The target is a bacterial SRPBCC family protein.

Target sequence: MATIIRQTTIDVTPAEAWAALEDFGAVHRRLAAGFVATCTLDAPEVRAITFVNGAAARERLVGVDHDARRLAYSVIESGLGFSHHNAAAQVVEQGERTVFVWTTDLLPDDLADAVAGLMDAGLAAIKATLEHQQPAQ

Starting antibody Fv, numbered sequentially along each chain (H: marks heavy-chain residues, L: light-chain residues, and target residues have no prefix): VH: EVQLQQSGGELAKPGASVKMSCKSSGYTIAQFPTHWAKQAAGAGLEWIGYIDLEEDRIAYNAAFKGKATLAADKSSSTAYMAAAALTSEDSAVYYCARQKYKALKYWGQGTTLTVSS VL: DVLMTQAPLTLPVSLGDQASISCRSSQALSNGNGKNFLEWYLQKPGQSPALLIYKASMRSSGVPDRFSGSGSGTDFTLKISRVEAEDLGVYYCFQSFHLPQTFGGGTKLEIK

Predicted structure:
């Protein structure tokens, strides 16, 4: 059983970070440019995405809590072979800092290292996108 | 409360070097980039550069590269700017400022540098 | 380097007037996502600069709502709906999108 938690600081307001996160169909443009290459909505709650590394996934929106600034989703199709996947992204305030917290719960456990690496790359892209910088390679 | 306290005014001879400080309180200096700007008497503001300990990055305006050197000491929560090979054109007020939301939210009071002619 | 051109250089007003200051950049201050990294600072006599507006239109905390910023692309405006004595000083625009980051030349707001 694997739970992965990653976070980064983002030098924007919590409201700005949340506005990008909550726009589910715009993840490739507003949230994670340079990590997610394309995004289309197959349904209001299902996004079909391709990553810049060539992989694809379909993700289902599980929940949105505007007061907590938290969005939960699940990968329902991918090339990685999940038997279970749930993830949440949350914008929190720690002192003066806006912190983007990304949590993934997954099975089987042996995918954990690969997924953690993707989340690290994703957070770097999310920080660059929200701070309006070009992503570092 | 966030505060930036800059070191006292400096009087220097041409060719000398100076090092001025910017002590932060109310936050950890590694949490936010520190910027520096120059304002000559009767003139506008000119951006020098920033240091970002979290991203391990220092960026300079090309006009100040080789003139100014930025550093920081996390343990004392102090940023530094050194200026070398001083001339009368380096006479100015120098400000430090802390970034928030990519803007310069908090400013020090300024350090006046006078380079004798 | 991105050139930031302010107009007017000096803006004489009477207290209570509306004031408008323009800032034009030589390059766009966004990457196409609608956010413009243009700031406005006020430097009152004998003081350090103070942030008024960031991202072209966002008021910094504690800044009165008589201050508003607008514009996009390369053309930006700061407006003061009713000038008060505490608003006098030099206004600078600043772009934080390109390196080097650059200030405008300033606009002095003064009493007629």

All structures and binding effects described here were predicted by computation, and none was measured in a laboratory.

The first candidate carried H:Lys102→Met in CDR-H3. The lysine had hydrogen-bonded through its backbone to Asp11, in a target loop, and rested against Glu131. The mutation was predicted to strengthen binding, and this candidate became the baseline. Methionine kept both interactions and also settled against Asp11. Despite its acidic neighbours, the lysine had formed no salt bridge, so an uncharged, flexible side chain probably filled the space at a lower cost in shedding water.

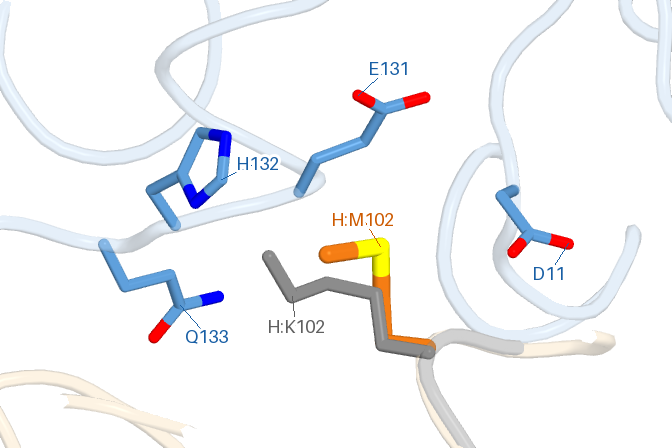
H:Lys102→Met beside Asp11, Glu131, His132 and Gln133, with the old side chain in gray, the new one in orange and target residues in blue. In every panel, a dashed line is a polar contact in that particular model; the text counts only contacts that most of the models share.

L:Ser30→Arg, in CDR-L1, replaced a serine that had no lasting contact with the target. The modelled interaction was essentially unchanged, and the baseline kept serine. Arginine found no partner either. Nearby, the backbone of L:Gly32 gained a hydrogen bond to Arg29, and L:Asn33 bonded to Arg30, but these additions brought no net benefit.

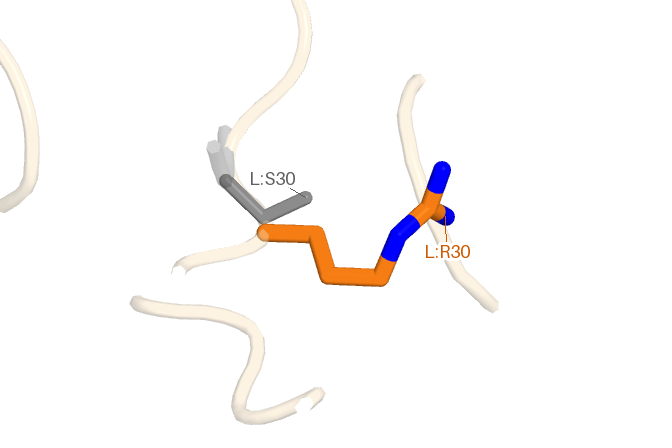
L:Ser30→Arg, with no target residue near enough to be drawn.

The next candidate combined H:Lys100→Arg, L:Ser30→Val and L:Asn31→His. The CDR-H3 lysine had formed a salt bridge with Glu96, the serine had been free of the target, and the asparagine had only brushed Gln133. Together the mutations were predicted to weaken binding and were dropped. Arginine preserved the bridge and lay against Glu96, which also gained a hydrogen bond from H:Tyr106, while neither new light-chain residue made steady contact. The contacts do not explain the decline, and no single mutation could be blamed.

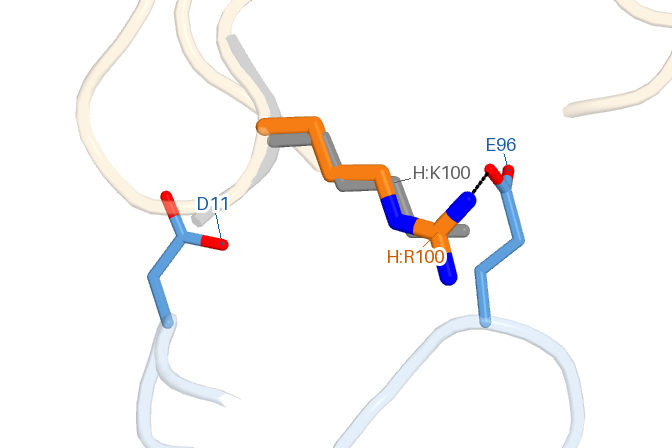
H:Lys100→Arg near Asp11 and Glu96.

H:Phe32→Tyr, H:Tyr101→Lys and L:Phe97→Thr altered aromatic residues in CDR-H1, CDR-H3 and CDR-L3. H:Phe32 had lain against Glu96 and Arg97, and L:Phe97 against His132. H:Tyr101 had covered Val12 and Thr13 while its backbone bonded to Asp11. The modelled interaction became much weaker, and the baseline stood. The antibody could no longer be placed reliably on the target, leaving the new contacts unknown. Losing the broad ring surfaces at H:101 and L:97 is a plausible cause, although the mutations were not separated.

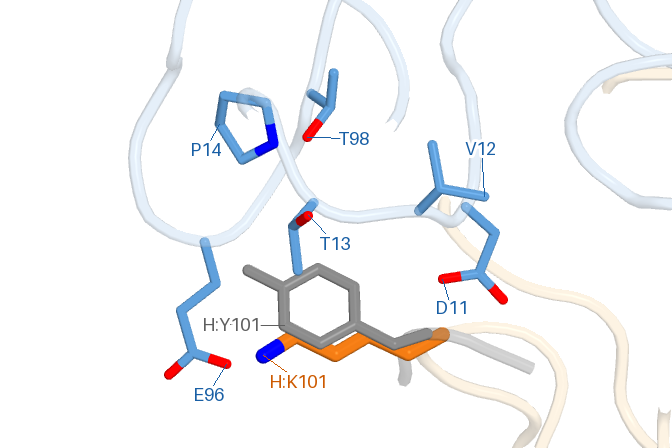
H:Tyr101→Lys with Asp11, Val12, Thr13, Pro14, Glu96 and Thr98.

Another candidate joined H:Gln31→Asn and L:Phe97→Tyr to the reversion H:Met102→Lys. The CDR-H1 glutamine had leaned on Arg97, the phenylalanine on His132, and the methionine on Asp11 and Glu131. Predicted binding weakened, so none of these mutations was kept. Asparagine added a hydrogen bond to Arg97, but tyrosine only grazed His132, and lysine held on to Asp11 while losing Glu131. Undoing the earlier methionine gain probably contributed, and the looser contact with His132 may have as well.

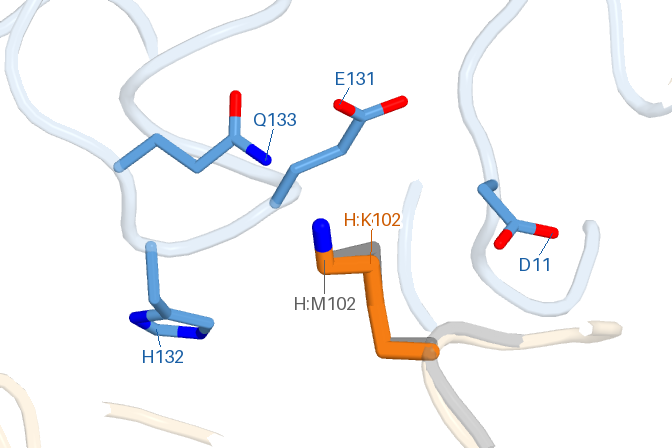
H:Met102→Lys beside Asp11, Glu131, His132 and Gln133.

H:Glu54→Gln, H:Tyr101→Arg and L:Met58→His were then tried together. The CDR-H2 glutamate had made a hydrogen bond to Thr9 and a salt bridge with Arg97. The tyrosine had contacted the stretch from Asp11 to Thr13, whereas the CDR-L2 methionine had no steady partner. This set was predicted to weaken binding greatly and was discarded. No trustworthy arrangement of the complex emerged. Glutamine cannot form a salt bridge, and a positive side chain had again replaced the ring at H:101, so either change could have been responsible, and a role for the histidine was not excluded.

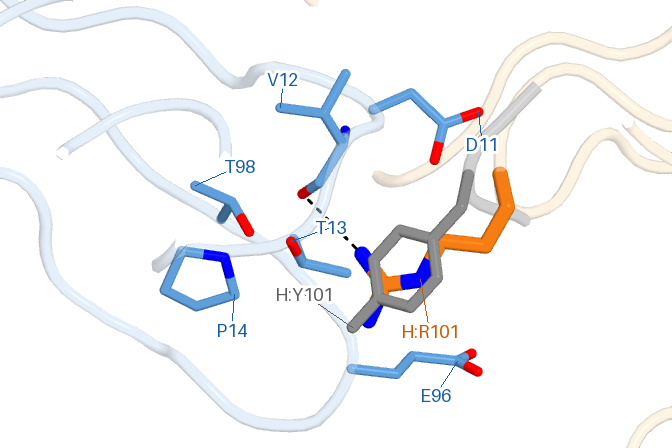
H:Tyr101→Arg with Asp11, Val12, Thr13, Pro14, Glu96 and Thr98.

H:Gln31→Asn was next examined alone, shortening the side chain that had rested on Arg97. The modelled interaction got weaker, and glutamine stayed. Asparagine again maintained the contact and added a hydrogen bond to Arg97, so the contacts do not account for the loss. An extra hydrogen bond need not be a gain, because both partners must give up bonds to water to form it.

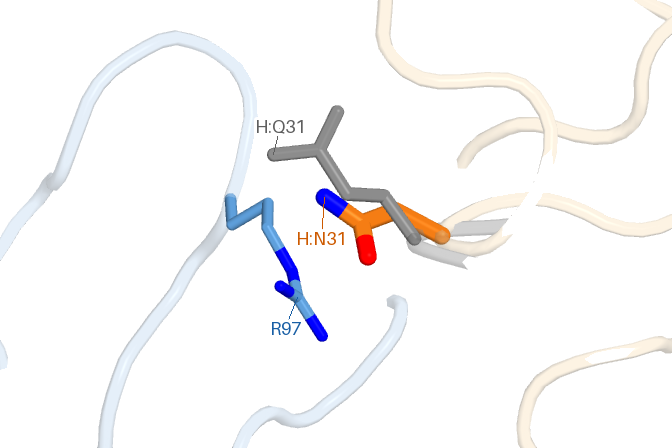
H:Gln31→Asn next to Arg97.

H:Tyr27→Phe removed the hydroxyl from a CDR-H1 residue that had only lightly touched Glu96. The mutation was predicted to weaken binding and was not retained. Phenylalanine pressed more closely on Glu96, and H:Phe32 reached Asp11, but the salt bridge between H:Arg98 and Glu96 disappeared. The added nonpolar contact was probably poor compensation for that charge pair.

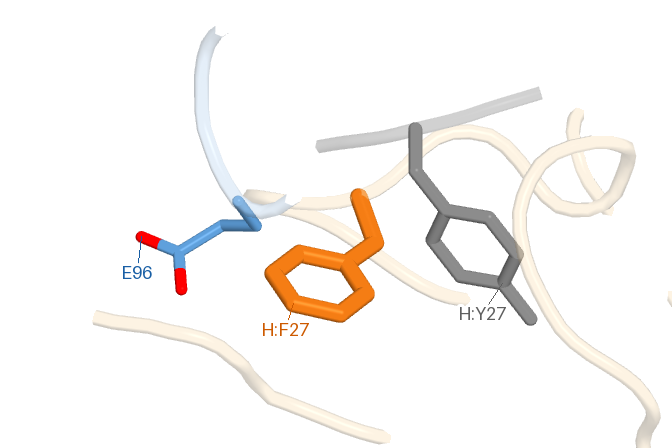
H:Tyr27→Phe next to Glu96.

H:Lys100→Asn put a short, neutral amide in place of the lysine that had bridged to Glu96. Binding was predicted to be weaker, and the baseline was unchanged. Asparagine made only glancing contact with Asp11 and Glu96. H:Tyr101 gained hydrogen bonds to Glu93 and the Glu96 backbone, and H:Tyr106 bonded to Glu96, but these apparently could not replace a long, positive side chain beside an acidic loop.

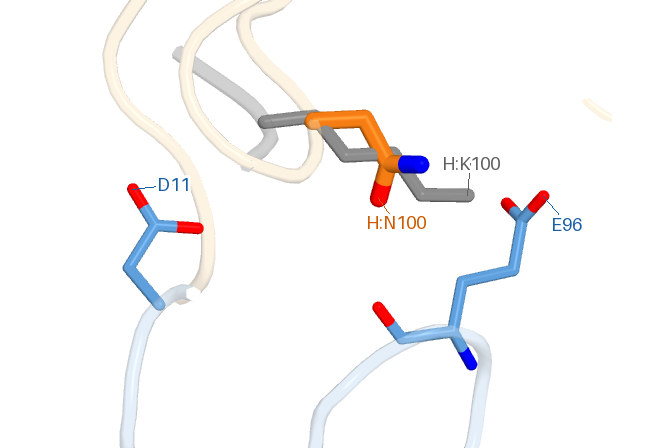
H:Lys100→Asn near Asp11 and Glu96.

In CDR-L2, L:Lys55→Arg changed a residue that had lain against Glu16, on a target helix, and formed a salt bridge with it. The modelled interaction got stronger, making this candidate the new baseline. Arginine made the same kinds of contact as lysine. Its flat guanidinium group may have met the carboxylate with better geometry, though the contacts alone do not show why it was preferred.

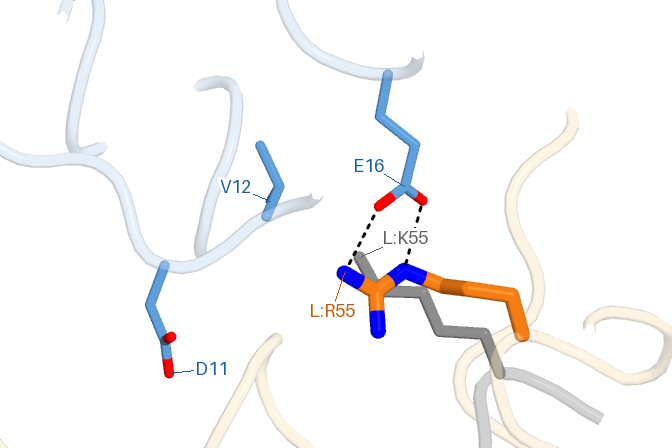
L:Lys55→Arg with Asp11, Val12 and Glu16.

The following candidate contained H:Tyr27→Lys, L:Asn31→Phe and L:Arg55→His. The tyrosine had skimmed Glu96 and the asparagine His132, while the arginine had been paired with Glu16. Predicted binding weakened sharply, and all the mutations were set aside. The modelled complex was too uncertain for its contacts to be read. Histidine is shorter than arginine and mostly uncharged at neutral pH, so it would probably lose the Glu16 bridge, but the other mutations may have mattered as much.

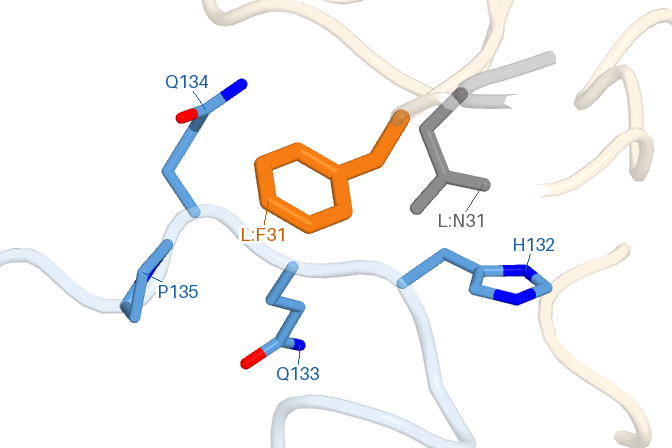
L:Asn31→Phe beside His132, Gln133, Gln134 and Pro135.

H:Arg98→Trp exchanged a CDR-H3 salt-bridge partner of Glu96 for a bulky, neutral ring. This was predicted to weaken binding, and arginine remained. Tryptophan made no stable contact with the target, and a hydrogen bond from L:Asn33 to the Arg29 backbone was also lost. As at H:100, the result suggested that Glu96 favors a positive partner.

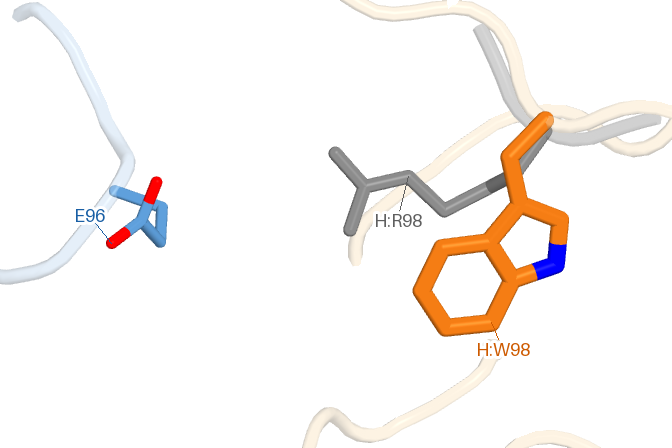
H:Arg98→Trp near Glu96.

H:Ile29→Leu and H:Gln31→Asp in CDR-H1 were combined with L:Ser96→Asn in CDR-L3. Of the old residues, only the glutamine had steadily touched the target, at Arg97. The combination was predicted to strengthen binding, and all three mutations entered the baseline. Aspartate lay against Arg97, formed a salt bridge with it and hydrogen-bonded to it through the backbone, while the new leucine and asparagine stayed clear of the target. Since the similarly sized but neutral asparagine had fared poorly at H:31, negative charge is an attractive explanation. Aspartate was never tried alone, however, and its companions may have helped shape the loops.

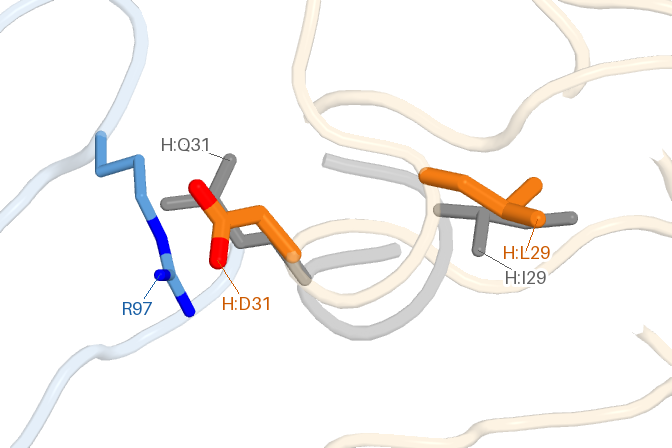
H:Gln31→Asp and H:Ile29→Leu, shown with Arg97.

H:Lys100→Arg was then tried by itself, again replacing the lysine paired with Glu96. Predicted binding stayed about level, and lysine was kept. This time arginine formed no salt bridge, instead lying against Glu96 and hydrogen-bonding to its backbone. A long, positive side chain seemed able to engage this loop in more than one way, which the short asparagine had not managed.

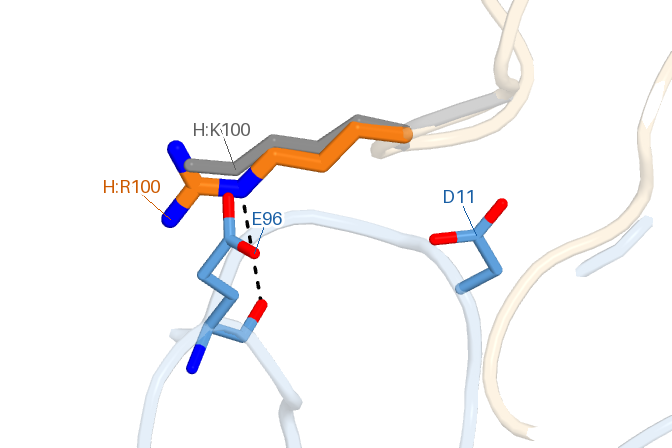
H:Lys100→Arg near Asp11 and Glu96.

The best design overall carried H:Ile29→Leu, H:Gln31→Asp, H:Lys102→Met, L:Lys55→Arg and L:Ser96→Asn. It was predicted to bind much more strongly than the starting antibody, and its interface was modelled with confidence.

Final sequences: VH: EVQLQQSGGELAKPGASVKMSCKSSGYTLADFPTHWAKQAAGAGLEWIGYIDLEEDRIAYNAAFKGKATLAADKSSSTAYMAAAALTSEDSAVYYCARQKYMALKYWGQGTTLTVSS VL: DVLMTQAPLTLPVSLGDQASISCRSSQALSNGNGKNFLEWYLQKPGQSPALLIYRASMRSSGVPDRFSGSGSGTDFTLKISRVEAEDLGVYYCFQNFHLPQTFGGGTKLEIK

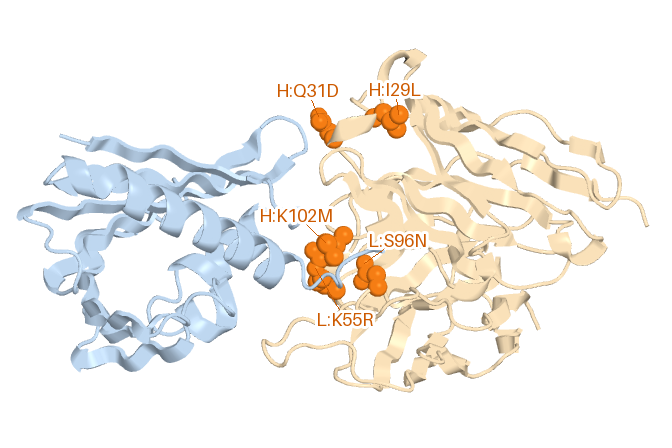
The whole final complex, with the target in pale blue, the antibody in pale orange and side chains that differ from the start as orange spheres.

For this target, the predictions favor matched charges around Glu96, Arg97 and Glu16. Glu96 is best met by arginine at H:98 and lysine or arginine at H:100, with tyrosine retained nearby at H:27. Arg97 pairs with the acidic H:Asp31 and H:Glu54, while H:Phe32 lies across both Glu96 and Arg97. Glu16 pairs with L:Lys35 and L:55, where arginine is preferred to lysine, and also contacts L:Met58.

Asp11 is held by hydrogen bonds from H:Gln99 and the backbone of H:101 and H:102, and the models prefer uncharged methionine to lysine at H:102. Aromatic residues supply much of the remaining surface: H:Tyr101 on Val12 and Thr13, L:Tyr54 on Thr13, and L:Phe37 and L:Phe97 on His132. L:Asn33 adds polar contacts at Arg29. The rings at H:32, H:101 and L:97 seem worth keeping, although they were changed only in combinations.

The predictions argue against removing positive charge beside Glu96, placing asparagine at H:31, or altering several established contacts at once. They also discourage judging a mutation by its new hydrogen bonds, which appeared in several candidates whose modelled binding was unchanged or weaker.